# Nanobody variants against the gamma subunit of alkene monooxygenase

The target is the gamma subunit of the oxygenase component of a bacterial alkene monooxygenase system.

Target sequence: MSLFPIVGRFVGDFVPHLVAVDTSDTIDQIAEKVAVHTVGRRLPPDPTATGYEVLLDGETLDGGATLEAIMTKREMLPLQWFDVRFKK

Starting nanobody, numbered sequentially rather than by an antibody scheme: QVQLVETGGGLVQPGGSLRLSCTASGFTSDDSFMNWVRQAPGKGLEWLSGWSTFEGTISYADSVKGRFTISRDNAKNTLYLQMNSLQPDDTAVYFCARLDIWRSGGRMSYKRYWGQGTQVTVSS

Modelled complex:
């Protein structure tokens, strides 16, 4: 088990969340783990969305990539900030 | 000037207990995430527990659940990690990690901080 703490903020929400993810999670799986704190609560589901986008330092990440694959390409420390938004 | 200082590490026998402290000073944000993370010799960083000052939520990694407890003394700006039933594989450098949040004009800013670490050694 390779838990990694991130701070995820869904775009439009005013509250970011501490989320423990697995380093084997895909970016799409991380997006779901962040979105469950916001979508259907402070923000409604968006019926026009085709999924979520995840941004790291303003860069949209490949939803199929694993977190560990991204970590091999760039330095990432615990409490890394991720923004998540509806994919249109 | 901000500081994040860990204390309380040391040598302890298997089955023993230690309480680590992380004292924060000079920080201006009221909204933060405070975390304990460790690094065993030759291994990567392992997240242990975290606390959100604005949600009040506390979480623990499964590997330490039931043995480690975090608590806070707000008057002293100190986060504690009570570690019980320590075993040799708990030997590591233990770090306090903090992320502060600021909100202005619909935007969020954040900054991460790390302490220097404190060594915990569990050995006969």
């Amino acid at each position: 088990m390779s838990l990694f703490p991130i701070v995820g903020r869904f775009v439009g929400d005013f509250v970011p969340h501490l989320v423990a993810v697995d380093t084997s999670d895909t970016i799409d799986q991380i997006a779901e783990k962040v979105a469950v704190h916001t979508v259907g609560r402070r923000l409604p589901p968006d019926p026009t969305a085709t999924g979520y986008e995840v941004l790291l330092d303003g860069e949209t990440l490949d939803g199929g990539a694993t977190l560990e694959a991204i970590m091999t390409k760039r330095e990432m420390l615990p409490l890394q900030w991720f923004d998540v938004r509806f994919k249109k | 000037q901000v500081q994040l200082v860990e204390t309380g590490g040391g040598l302890v026998q298997p089955g023993g207990s230690l309480r680590l402290s992380c004292t924060a000073s000079g920080f201006t944000s009221d909204d933060s995430f405070m975390n304990w993370v460790r690094q065993a010799p030759g291994k990567g960083l392992e997240w242990l527990s975290g606390w959100s000052t604005f949600e009040g939520t506390i979480s623990y990694a499964d590997s330490v659940k039931g043995r480690f407890t975090i608590s806070r003394d707000n008057a002293k700006n100190t986060l504690y990690l009570q570690m019980n039933s320590l075993q040799p594989d708990d030997t590591a450098v233990y770090f306090c990690a903090r992320l502060d949040i600021w909100r202005s004009g619909g935007r969020m800013s954040y900054k991460r901080y790390w302490g220097q670490g404190t060594q915990v050694t569990v050995s006969s």

All structures and changes in binding described here are computed predictions, not laboratory measurements.

## CDR2 and the far end of CDR3

Design 1. In the binder's CDR2, E55 rests against target V15 and hydrogen-bonds to target H17, while S59 only grazes target L18. Does E55->L + S59->T help binding, hurt it, or leave it alone?

Prediction: Neutral, so the starting design remains the running best. L55 keeps the contact with V15 but cannot form the hydrogen bond, and T59 still only grazes L18. That bond may contribute little, although the paired mutations could mask each other.

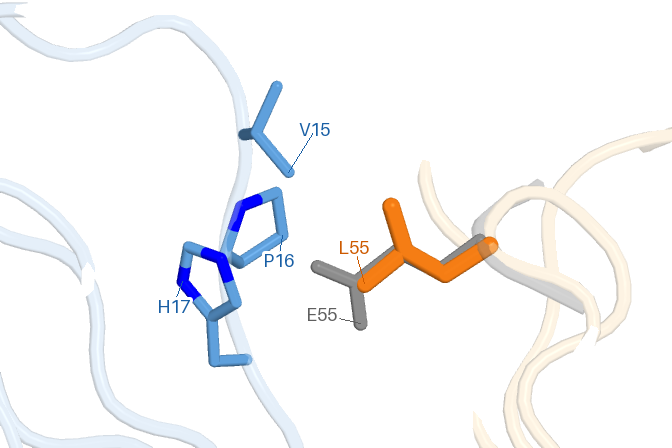
E55->L beside target V15, P16 and H17, with the old side chain gray, the new one orange and target residues blue. The close-ups each come from a single predicted structure, whose polar contacts are dashed; the description keeps to bonds found in a majority of the models.

Design 2. R112, in the binder's CDR3, lies against target L79. How does R112->E rate as a modification to binding?

Prediction: Harmful, most likely, and the mutation is dropped. The variant cannot be placed reliably on the target, so its contacts are unknown. Glutamate is shorter and oppositely charged, and may be a poor substitute for arginine's long side chain beside a leucine.

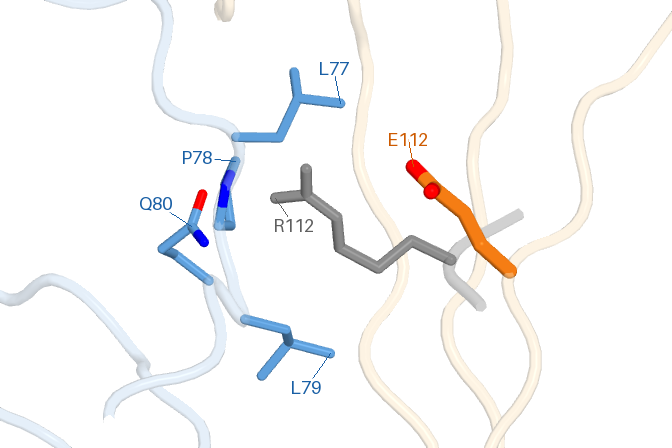
R112->E beside target L77, P78, L79 and Q80.

Design 3. Nearby in CDR3, the ring of binder Y110 meets target W81. In which direction does Y110->I push binding?

Prediction: Downward, so Y110 stays. No dependable model of the complex emerges. Isoleucine is hydrophobic, but it branches close to the backbone and perhaps cannot reach the tryptophan as tyrosine does.

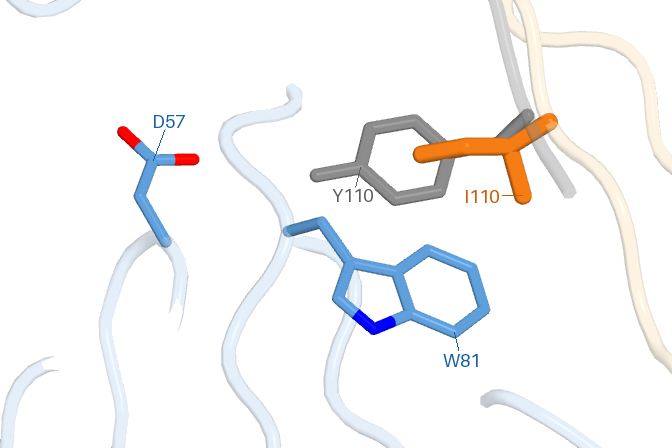
Y110->I with target D57 and W81.

Design 4. Binder Y110 and R112 contact target W81 and L79, respectively. Would Y110->P + R112->A be likely to compromise the binder's hold?

Prediction: Yes, a weaker hold is expected, and neither mutation is kept. The bound arrangement is uncertain. Both mutations shrink side chains that touched the target, and proline also restricts the backbone, but their shares of the loss cannot be separated.

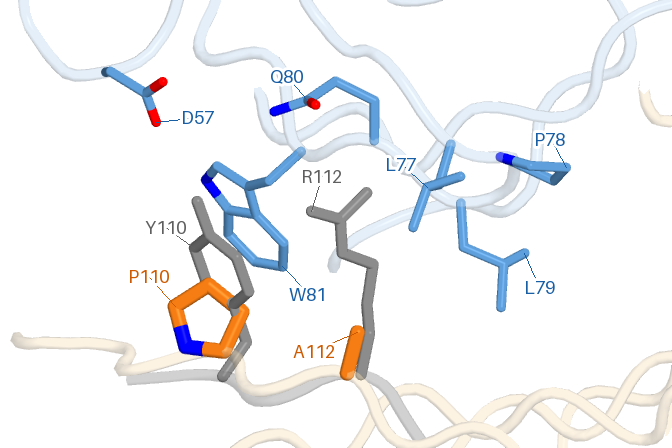
Y110->P + R112->A near target D57 and the stretch from L77 to W81.

Design 5. The running best still has Y110 against target W81. Is the effect of Y110->L on affinity positive, negative, or null?

Prediction: About null in the model, and the running best is unchanged. L110 touches target R9 as well as W81. Binder M108 gains a backbone hydrogen bond to target R9 but leaves W81, binder R112 reaches target L77, and binder E55 loses target V15. These shifts may cancel out. Since leucine is tolerated where isoleucine is not, shape seems to matter more here than aromaticity.

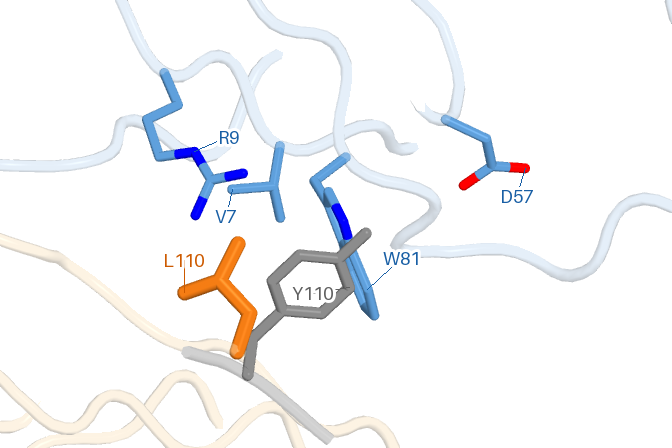
Y110->L among target V7, R9, D57 and W81.

## Around target L18, L79 and W81

Design 6. F33, in the binder's CDR1, nestles among target V7, P16, H17 and L18. What does F33->Y do to the interaction?

Prediction: It loosens the modelled interaction, so F33 is retained. There is no trustworthy structure to inspect. Tyrosine adds only a hydroxyl, which suggests that this largely nonpolar patch lacks either the room or a hydrogen-bond partner for it.

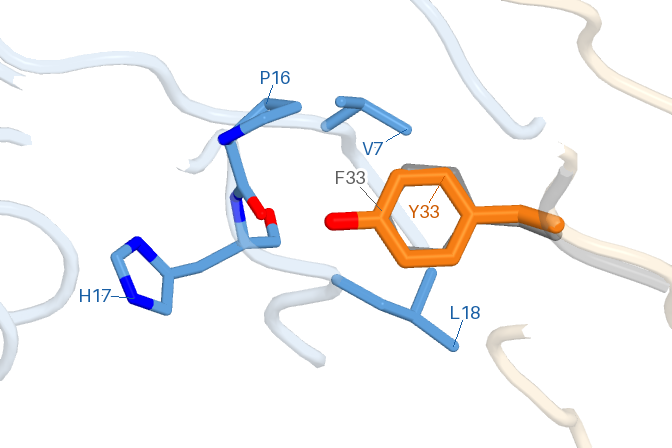
F33->Y among target V7, P16, H17 and L18.

Design 7. Binder Y110 leans on target W81. Is Y110->G helpful, harmful, or neutral?

Prediction: It is expected to hurt and is set aside. The binder's placement is unresolved. Glycine leaves no side chain to cover W81 and makes the loop more flexible. Taken with the other variants here, this points to a need for a sizeable side chain of suitable shape.

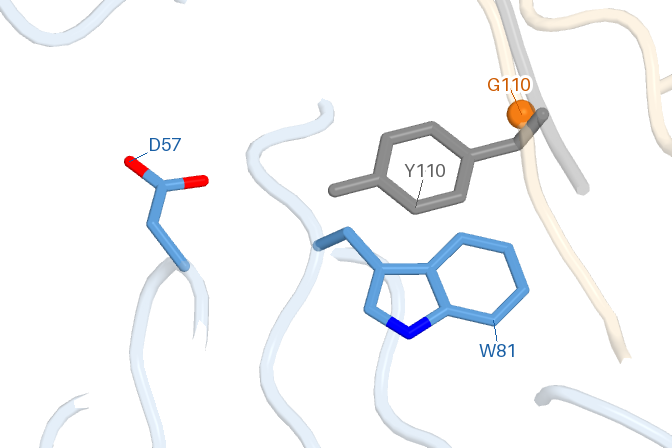
Y110->G with target D57 and W81.

Design 8. R98, at the base of the binder's CDR3, makes only glancing contact with target L79. How does R98->N rate as a change to binding?

Prediction: Neutral, most likely, and the running best stands. N98 is just as marginal to L79, and binder F54 loses its contact with target P16. A side chain so little involved in the interface can plausibly give up length and charge at little cost.

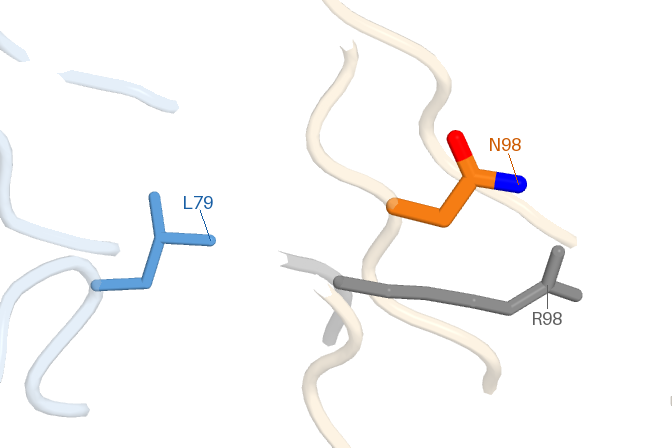
R98->N near target L79.

Design 9. G50, in the binder's CDR2, hardly reaches target L18. Which way does G50->R move binding?

Prediction: Downward, and G50 stays. The calculation settles on no reliable complex. A plausible reading is that a long, charged arginine crowds the space near L18, so a residue with little contact need not have room to grow.

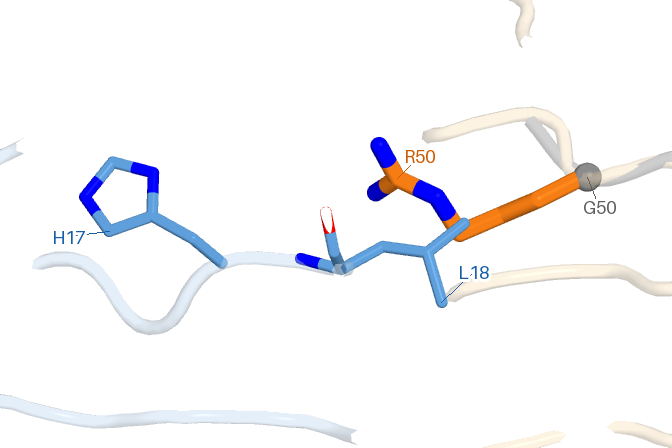
G50->R, laid onto the earlier design's pose, near target H17 and L18.

Design 10. Binder E55 touches target V15 and hydrogen-bonds to target H17, while binder R98 skims target L79. Would E55->Q + R98->W be likely to weaken the binder's hold?

Prediction: Unlikely; the hold is predicted to tighten, and this becomes the running best, with both mutations carried forward. Q55 only brushes V15 and H17, and W98 only brushes L79. Elsewhere, binder N35 trades target L79 for L18. In the binder's framework, L45 gains a backbone hydrogen bond to target S2, and W47 forms one with target L3, backbone to backbone. The mutated residues' own contacts do not explain the gain. The binder may sit a little differently, but neither mutation can be credited alone.

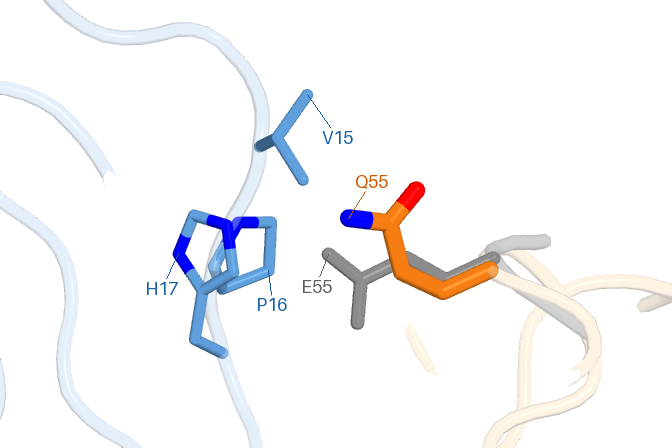
E55->Q beside target V15, P16 and H17.

## The CDRs facing target V7, P16 and L79

Design 11. In the new running best, binder R112 still lies along target L79. Is the effect of R112->S on affinity positive, negative, or null?

Prediction: Strongly negative in the model, so R112 is kept. No bound geometry can be trusted. Neutral serine and acidic glutamate both lose ground, which suggests that the trouble goes beyond adding a negative charge. Arginine's reach or its hydrogen-bond donors probably matter.

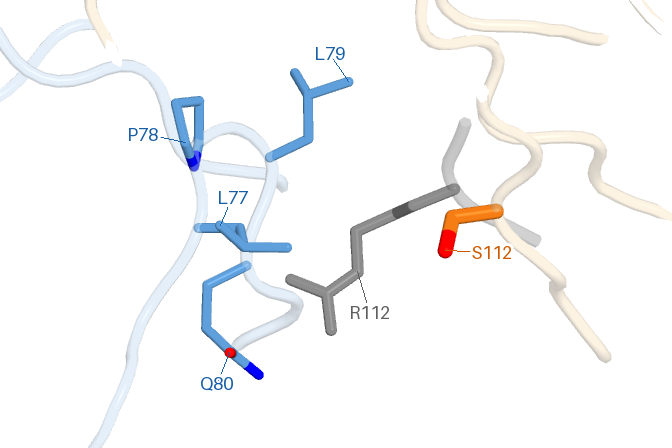
R112->S beside target L77, P78, L79 and Q80.

Design 12. N35 in the binder's CDR1 contacts target L18, and L99 in its CDR3 sits against target V7, L79 and W81. What does N35->Y + L99->W do to the interaction?

Prediction: It greatly loosens the computed interaction, and both mutations are discarded. The new contacts cannot be determined. Two larger aromatic side chains may overfill an already close interface, though either one could be mainly responsible.

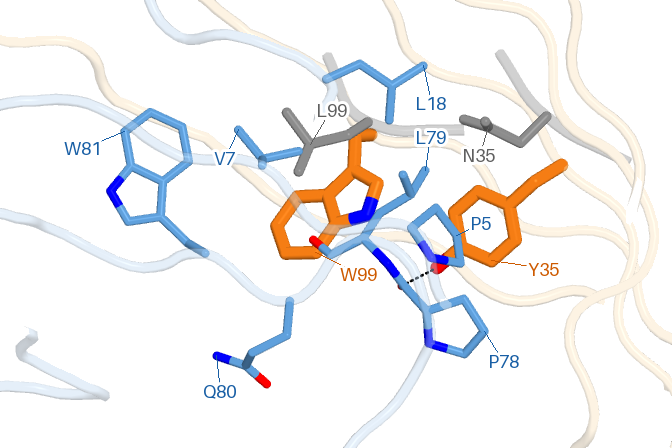
N35->Y + L99->W among target residues including V7, L18, L79 and W81.

Design 13. In the running best, I101 of CDR3 makes only faint contact with target P16 and W81. Does I101->F help, hurt, or make no difference?

Prediction: It helps, and F101 joins Q55 and W98 in the running best. The phenylalanine now rests against P16. Aromatic rings pair well with proline rings, and the longer side chain probably closes a gap that isoleucine leaves open.

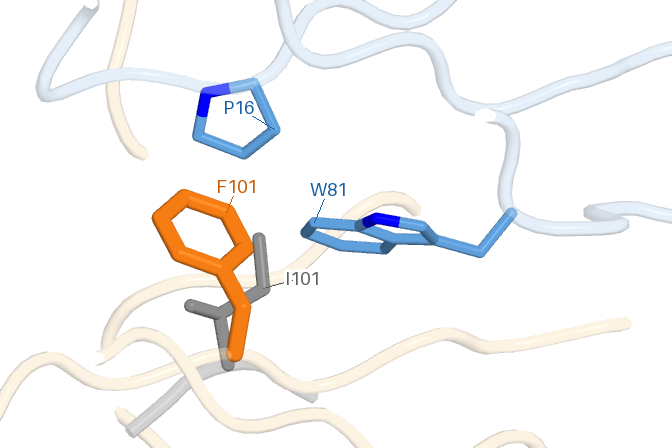
I101->F with target P16 and W81.

Design 14. Binder L99 contacts the hydrophobic side chains of target V7, L79 and W81. How does L99->K rate as a modification to binding?

Prediction: Very harmful, most likely, and it is not adopted. The model offers no credible docking. Lysine would presumably bury a charge among nonpolar groups, giving up contact with water for little in return.

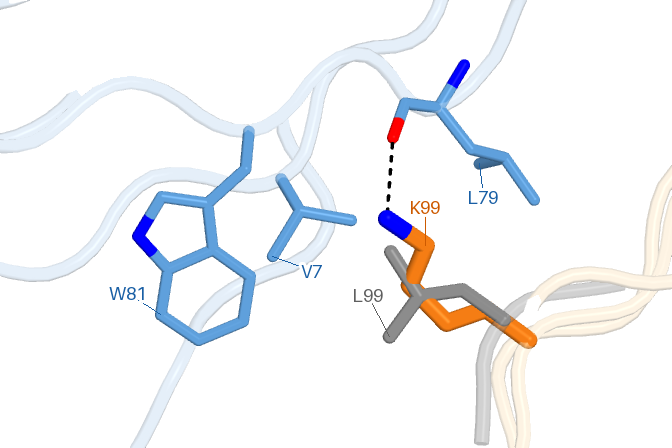
L99->K among target V7, L79 and W81.

Design 15. At the start of the binder's CDR3, A97 sits against target L79. In which direction does A97->D push binding?

Prediction: Sharply downward, so A97 remains. How this variant would sit on the target is unclear. Aspartate is both larger than alanine and charged, and either property could be costly so close to a leucine.

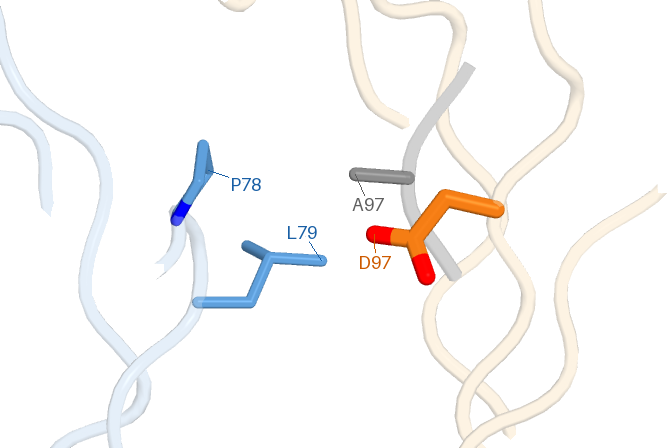
A97->D beside target P78 and L79.

Design 16. Binder L99 still touches target V7, L79 and W81. Would L99->A be likely to compromise the binder's hold?

Prediction: Unlikely; a much tighter hold is expected, and A99 enters the running best. Alanine keeps only the contact with L79, which binder A97 now loses. In CDR2, binder F54 comes against target P16, while binder Q55 hydrogen-bonds to the backbone of P16 and rests on target H17. Leucine may have been propping the surfaces apart, so that a smaller residue lets other loops settle. That reading also fits the poor results with lysine and with the pair that includes tryptophan here.

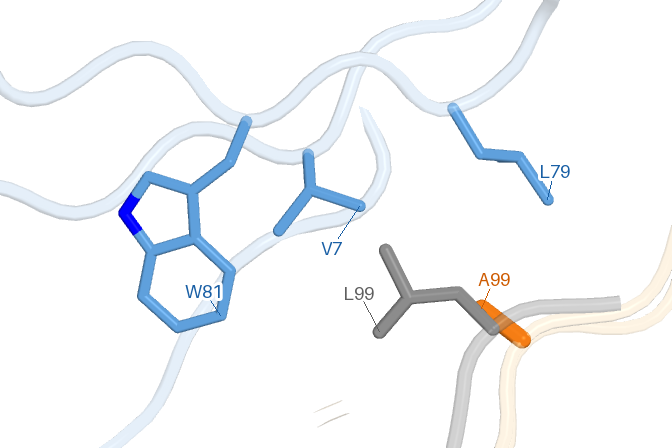
L99->A among target V7, L79 and W81.

Design 17. Binder F33 contacts target V7, P16, H17 and L18, and binder G50 lies just within reach of that same L18. Is the effect of F33->I + G50->V on affinity positive, negative, or null?

Prediction: Negative by a wide computed margin, leaving the running best as it is. No convincing complex is found. Isoleucine lacks the broad face of phenylalanine, and valine adds bulk where there was none. Either could be at fault, since each position has also fared worse when changed alone to another residue.

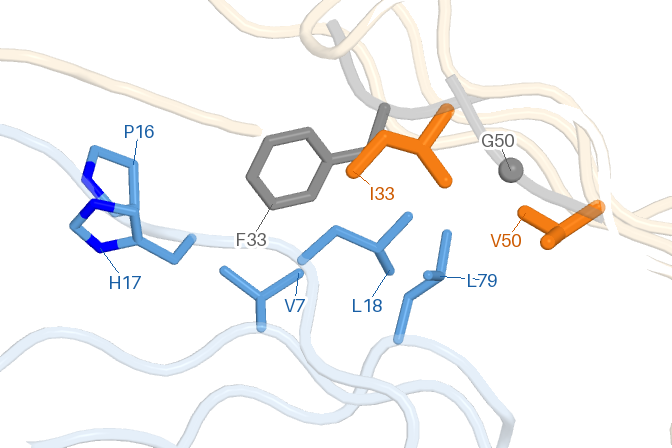
F33->I + G50->V among target V7, P16, H17, L18 and L79.

Design 18. With A99 in place, binder F101 lies against target V7, P16 and W81. What does F101->M do to the interaction?

Prediction: It loosens the modelled interaction, so F101 is kept. M101 retains only a light touch on P16, and binder Y110 loses a contact with target V7. Methionine and isoleucine are both hydrophobic yet both trail phenylalanine, which suggests that this site prefers a broad, rigid ring.

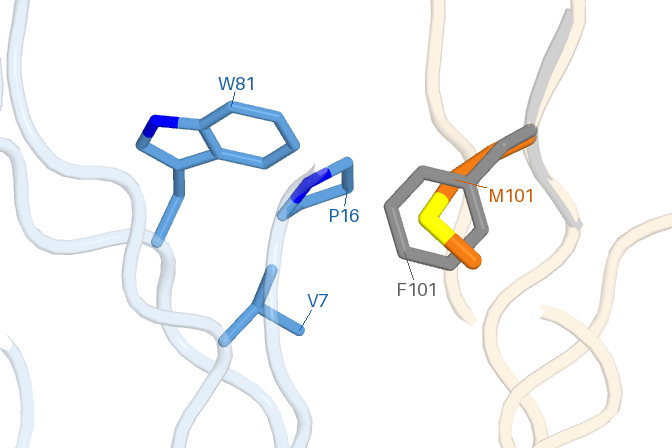
F101->M with target V7, P16 and W81.

## The interface as a whole

The best overall is design 16, which carries E55->Q + R98->W + L99->A + I101->F and is predicted to bind far better than the starting nanobody.

Its sequence: QVQLVETGGGLVQPGGSLRLSCTASGFTSDDSFMNWVRQAPGKGLEWLSGWSTFQGTISYADSVKGRFTISRDNAKNTLYLQMNSLQPDDTAVYFCAWADFWRSGGRMSYKRYWGQGTQVTVSS

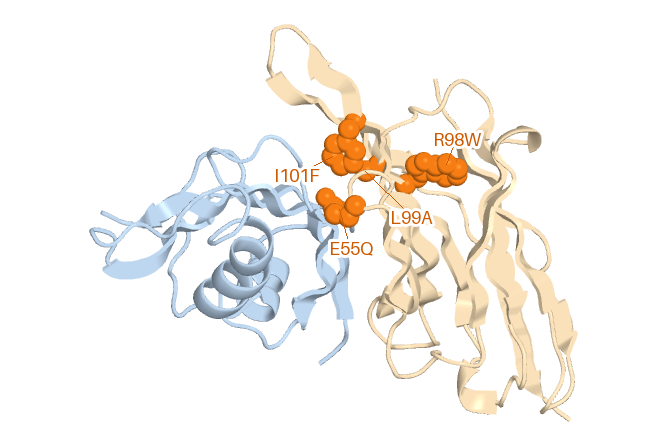
The whole final complex, with the target pale blue, the binder pale orange and the side chains that differ from the start as orange spheres.

The predictions favor a binder that covers the target's hydrophobic surface with well-fitted rings. Binder F33 spans target V7, P16, H17 and L18, and binder F101 spans target V7, P16 and W81. Binder Y110 meets target V7 and W81 and hydrogen-bonds to the backbone of target L79 and W81, although leucine does about as well there in the starting design. Arginine is favored at binder position 112, where it lies on target L79 and hydrogen-bonds to the backbone of target L77 and P78. Position 99 does best with a small nonpolar alanine. Binder Q55, which bonds to the backbone of target P16, and W98 are supported only as a pair.

Other modelled contacts come from binder residues that are never varied, so their preferences are untested. Framework L45 and W114 touch target P78, W47 runs along target L3 to P5, and F54, R103 and M108 meet the target loop from F14 to P16.

The predictions argue against charged side chains at binder positions 97 and 99, a hydroxyl on F33, bulk in place of G50, a shorter residue at 112, glycine or isoleucine at 110, and giving up the ring at 101. They favor large side chains where there appears to be space to fill, and small ones where the two surfaces come close.